# Minibinder design against a T9SS type A sorting domain-containing protein

The target is a T9SS type A sorting domain-containing protein from Ignavibacteriota, possibly a single domain of it.

Target sequence: MVAGFEQINEQAIRDTLASRCLNWLSENVVGIDDQGSLPLAFDLKQNYPNPFNPSTKIAFTLSEKSLTTLKVYDILGNEIITLINEEKPAGTYEVNFDASKLSSGVYLYKLQSNGLVQTRKMLMLK

Starting binder: SDEEDEDEEILLSYLPQFERRAEQIRRNPRGISRESREMFLDSLRIILDELEARRARRRARAARRQ

Here is the predicted structure of the unmutated complex.
């Protein structure tokens, strides 16, 4: 559909995506309770700078030794790059991300370790 | 006017792409990995939540004008 009614198109897209996709997500996700009660040691920080051009730093902390992944995705869920995929001890970390070969836009970065997951968005503006 | 409106315009510009991607996944679920599908849904949730929060703030501002 070509937009000549931008507000109408936005609402229709929201309603369609919400009803079709959220039902699937609800069925496949077991509730993870306790986000507010987690120890301070597992934390994915907002990238800095944000917005960025073309490089930014992503900081995170881990509470215990575990296989850890940090991956970047485009806004449609396609994986762009894996920044970390290795066992890491508990500690504080910082990783550079260089988006010089990417288009301006919103990207997601996801930290996963020891069954814990956090995801954040970042904005690249050339 | 302010940075919030510019950021919202960027988010809104993605909605047609989300709709097309959702339809592609519905028609051919084996054409995408489970991880990519889950990330697509997470991304959609994040964006829709942000847009709804912005809409709520606009409604609150409009109500104060009354």
């Amino acid at each position: 559909m070509v937009a000549g009614f931008e507000q109408i198109n936005e609402q229709a897209i929201r309603d369609t995506l919400a009803s079709r996709c959220l039902n699937w997500l609800s069925e496949n996700v077991v509730g993870i309770d306790d986000q507010g009660s987690l120890p301070l040691a597992f934390d994915l920080k907002q990238n800095y700078p944000n917005p960025f051009n073309p490089s930014t730093k992503i900081a995170f902390t881990l509470s215990e030794k575990s296989l850890t992944t940090l991956k970047v995705y485009d806004i449609l869920g396609n994986e762009i790059i894996t920044l970390i995929n290795e066992e890491k001890p508990a500690g504080t970390y910082e990783v550079n991300f260089d988006a010089s070969k990417l288009s301006s836009g919103v990207y997601l970065y996801k930290l996963q370790s020891n069954g814990l997951v956090q995801t954040r968005k970042m904005l690249m503006l050339k | 006017s302010d940075e919030e409106d510019e950021d919202e315009e960027i988010l809104l510009s993605y909605l047609p792409q989300f709709e097309r991607r959702a339809e592609q996944i519905r028609r051919n679920p084996r054409g995408i990995s489970r991880e990519s599908r889950e990330m697509f849904l997470d991304s959609l949730r994040i964006i829709l939540d942000e847009l709804e929060a912005r809409r709520a703030r606009r409604r609150a501002r409009a109500a104060r004008r009354q």

All structures and effects on binding are computed predictions, and none has been measured.

## 1. F18L

Binder F18, in helix 1, rests against target I75 and L76. With leucine here, the variant is expected to be a stronger binder, and it becomes the template. L18 keeps I75 and trades L76 for target L17, while binder A22 and R26 reach target C21 and W24. The smaller side chain may let helix 1 settle closer to the target's helix.

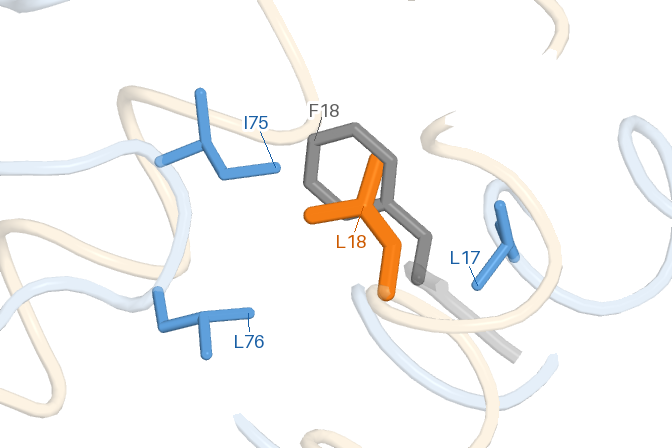
F18L beside target L17, I75 and L76, with the old side chain gray, the new one orange and target residues blue. In every panel, a dashed line is a polar contact in that particular model; the text follows the consensus of the predictions, so the two can differ.

## 2. E3L and I25W

Both swaps fall in helix 1, where E3 has no stable target contact and I25 lies against target W24. Predicted affinity falls sharply, so neither is kept. L3 finds target P51 and W25 still meets W24, but binder A22 loses target C21. The bulky indole may push the helices apart, though the two swaps cannot be separated.

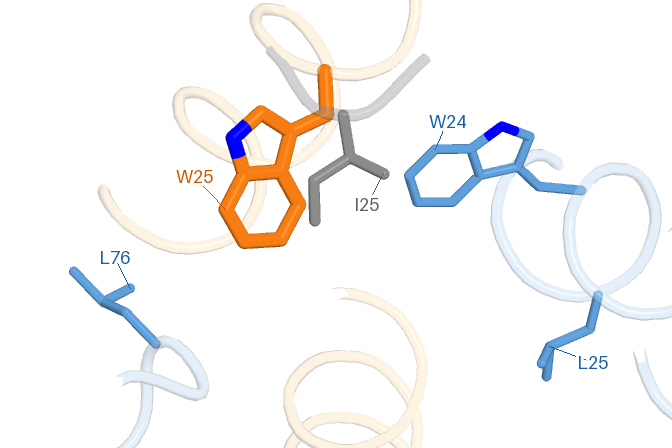
I25W with target W24, L25 and L76.

## 3. E19D and F40W

Binder E19 grazes target T16 and L17, while F40, in helix 2, packs against target L25 and L76. The pair brings a large predicted loss and is dropped. The binder shifts position, D19 makes no lasting contact, and W40 only brushes target L76 and G77. Tryptophan may be too large for this space, but the shorter acid could also contribute.

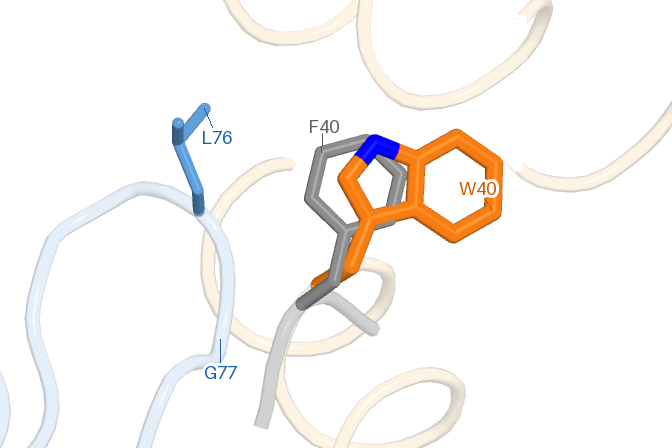
F40W near target L76 and G77, with the old binder laid onto the new pose.

## 4. I25Y and R55A

Binder I25 touches target W24. R55, in helix 2, hydrogen-bonds to target Q11 and sits near the like-charged R14. This variant scores far below the template. Y25 stays on W24, but binder A22 again loses target C21, and A55 has no partner. Crowding at 25, the missing hydrogen bond, or both may be responsible.

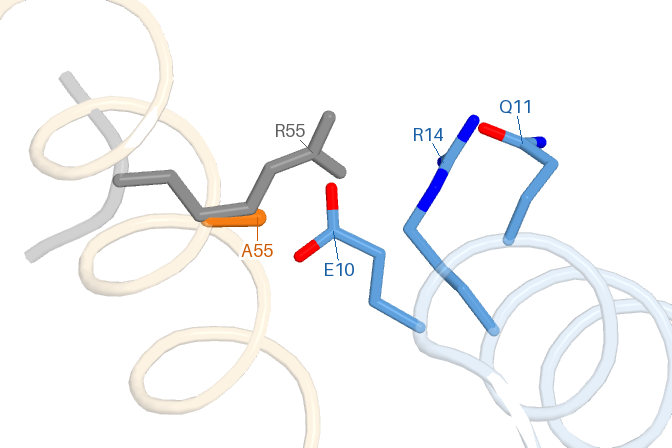
R55A with target E10, Q11 and R14.

## 5. R26K

Binder R26, in helix 1, leans on target W24. Predicted affinity is essentially unchanged with lysine, and the template keeps arginine. K26 also packs on W24, suggesting that either long, positive side chain can lie against the ring.

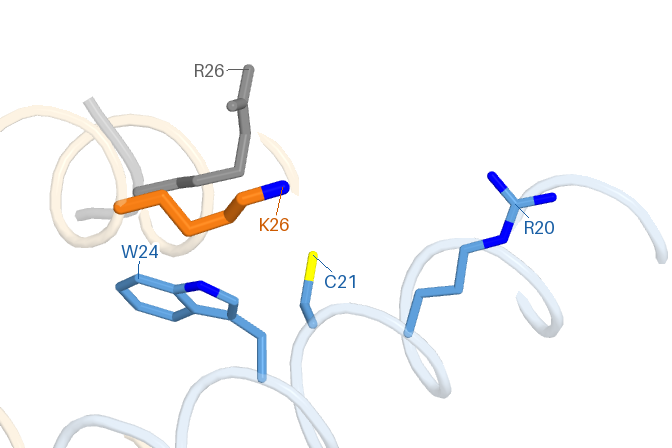
R26K beside target R20, C21 and W24.

## 6. L18Q

Binder L18 sits between target L17 and I75. The glutamine variant is predicted to bind worse, so leucine stays. Q18 still touches I75 and hydrogen-bonds to its backbone, but loses L17. The new bond probably does not repay the cost of placing a polar amide among hydrophobic side chains.

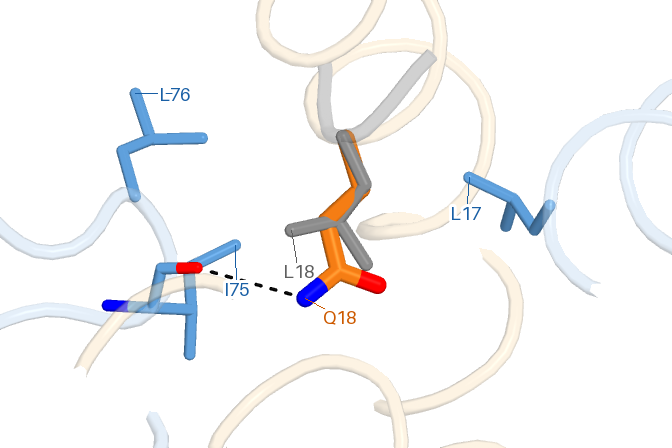
L18Q with target L17, I75 and L76.

## 7. Y14F

Binder Y14, in helix 1, packs against target I75 and V106 and hydrogen-bonds to the V106 backbone. Removing its hydroxyl gives a predicted loss, and the swap is discarded. F14 retains the packing and adds target G105, but cannot form the hydrogen bond, which likely helps anchor the ring to the strand.

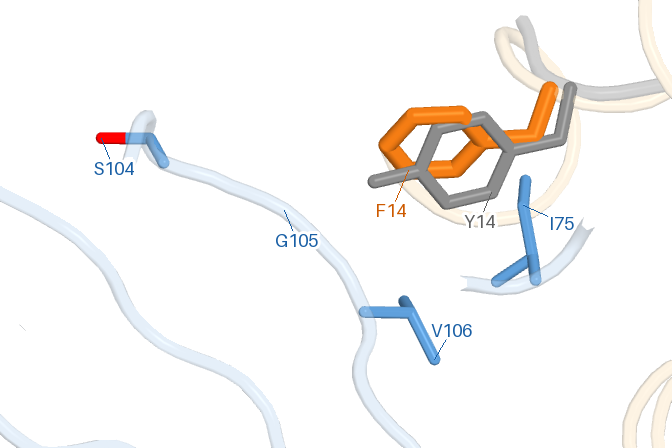
Y14F beside target I75, S104, G105 and V106.

## 8. I25K and R45K

Binder I25 contacts target W24, and R45, in helix 2, only skims target I32. The double lysine variant is expected to be a much weaker binder and is set aside. Its placement on the target is too uncertain for contacts to be read. A charge at hydrophobic position 25 is a plausible cause, though R45K is not tested alone.

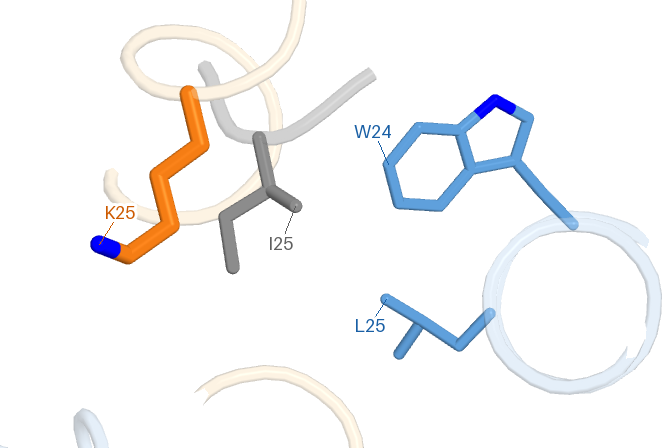
I25K near target W24 and L25, with the variant laid onto the earlier design's pose.

## 9. I25S

This time binder I25, the neighbor of target W24, is changed by itself. Predicted affinity drops steeply, and isoleucine remains. S25 hardly reaches W24, and binder A22, F40 and L44 lose their contacts with target C21, L25 and L22, respectively. Together with the earlier variants, this suggests that a medium-sized hydrophobic residue at 25 supports the surrounding packing.

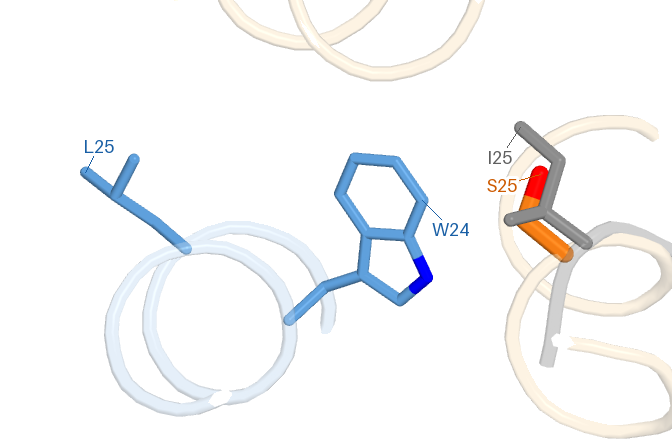
I25S with target W24 and L25.

## 10. R21F

Binder R21, in helix 1, lies along target L76 and hydrogen-bonds to its backbone and to target N78. Phenylalanine scores far below the template and is not adopted. F21 still touches L76, but the hydrogen bonds vanish and the binder moves, with L12 and L15 leaving target E10 and I13. Arginine's polar tip probably fixes the binder's position on this loop.

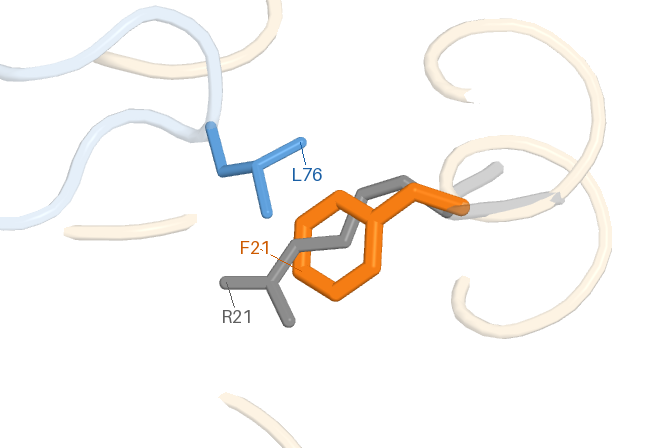
R21F beside target L76, with the old binder laid onto the new pose.

## 11. D7I and A53I

Binder D7, early in helix 1, just grazes target L123, and A53, in helix 2, has no regular target contact. The result is a predicted gain, and both swaps enter the template. I7 packs against L123, whereas I53 stays off the interface. Replacing an acid beside a leucine with a hydrophobic residue is a likely benefit, but an indirect effect of I53 cannot be excluded.

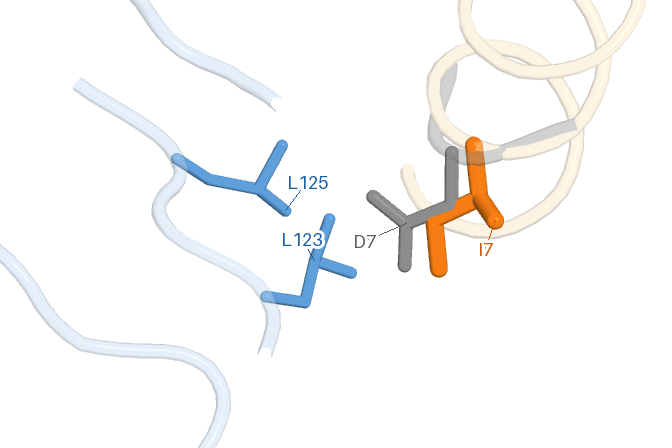
D7I with target L123 and L125.

## 12. L11V

Binder L11, in helix 1, makes only light contact with target V106. Valine is predicted to bind far worse, so L11 is retained. V11 no longer reaches the target, and binder I25 loses target W24. The contacts hardly explain so large an effect; valine's lower helix propensity may play a part.

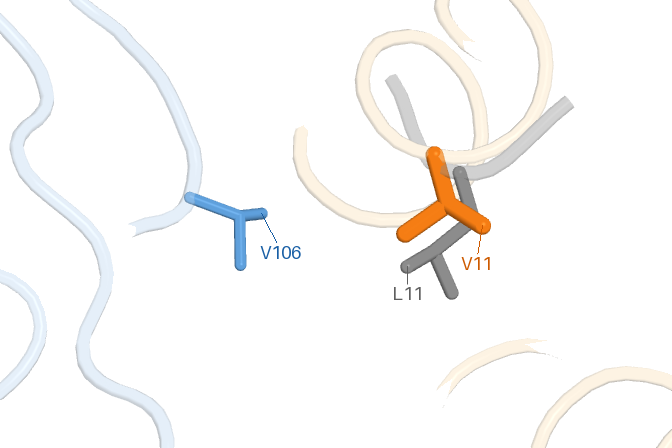
L11V near target V106.

## 13. E35Y

Binder E35, in helix 2, forms a salt bridge with target K71 and both packs on and hydrogen-bonds to target Y73, with the like-charged target E79 nearby. Predicted affinity falls with tyrosine, and the template is unchanged. Y35 preserves the Y73 interactions but gives up the salt bridge, and binder S36 loses its bond to target G77. Pairing with K71 seems to outweigh any repulsion from E79.

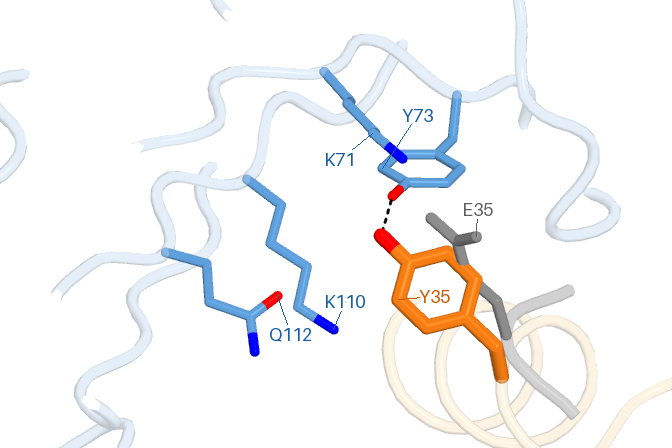
E35Y with target K71, Y73, K110 and Q112.

## 14. E50D

Binder E50, in helix 2, has no persistent target contact in the current template. The aspartate variant scores above it and becomes the new template. D50 packs against target K121 and forms a salt bridge with it, while binder I46 gains target T119. The shorter, less flexible side chain may hold its charge in a better position for the lysine.

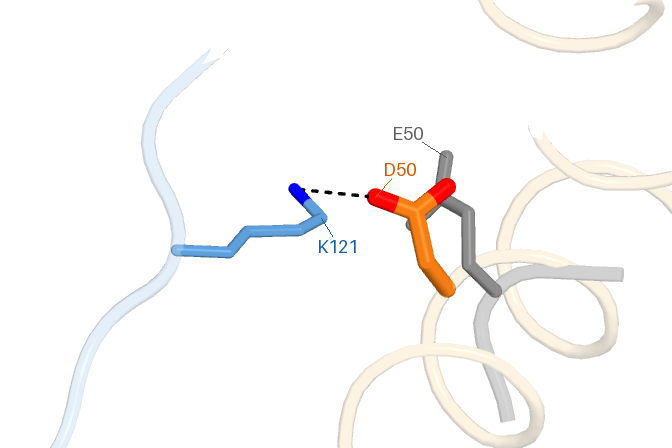
E50D beside target K121.

## 15. F40H

Binder F40 packs against target L76. Histidine produces a large predicted loss and is not carried forward. H40 still touches L76, but binder L12, L15 and L18 lose target E10, R14 and L17, respectively. A smaller, more polar ring may support the packing less well, with effects that spread to helix 1.

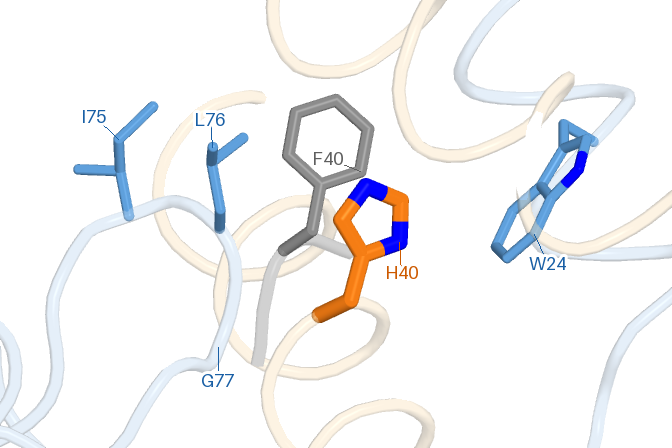
F40H with target W24, I75, L76 and G77.

## 16. S36K

Binder S36, in helix 2, hydrogen-bonds to the backbone of target G77. The lysine variant scores about level with the template, which keeps serine. K36 bonds to target N78 instead, and some helix 1 packing is lost. One polar contact with this loop can apparently stand in for another.

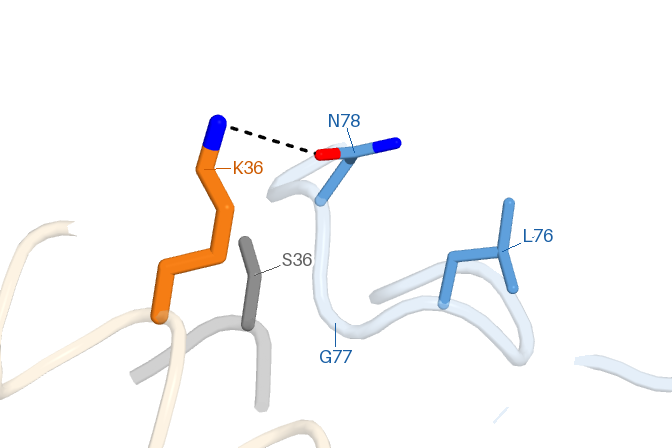
S36K beside target L76, G77 and N78.

## Final design

The best design comes from variant 14 and carries D7I, F18L, E50D and A53I. It is predicted to bind far better than the starting binder, with a confidently modelled interface.

Final sequence: SDEEDEIEEILLSYLPQLERRAEQIRRNPRGISRESREMFLDSLRIILDDLEIRRARRRARAARRQ

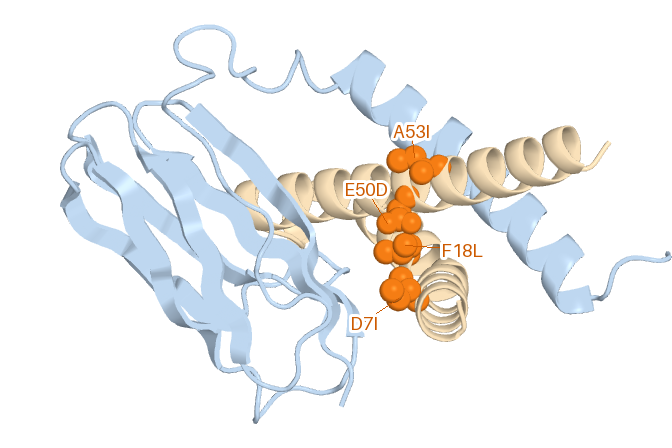
The final complex, with the target pale blue, the binder pale orange and side chains that differ from the start as orange spheres.

## What the target wants

The predictions favor a well-fitted hydrophobic core against target L17, C21, W24, L25, I75 and L76. On the binder, that means leucine at 18 and phenylalanine at 40, alongside L41, L44 and I47. They also favor keeping L11 and I25, although neither packs steadily on the target in the final model. A hydrophobic residue at 7 may extend the interface to target L123.

Around the core, the predictions favor specific polar partners: binder Y14 for the target V106 backbone, R21 for the L76 backbone and N78, E35 for K71 and Y73, and D50 for K121. Binder positions 26 and 36 tolerate lysine.

They disfavor polar residues at binder positions 18, 25 and 40, shortening L11, and trading the polar groups at 14, 21 or 35 for ring packing alone. Larger aromatics at 25 and 40 also look unfavorable, though these appear only in paired swaps.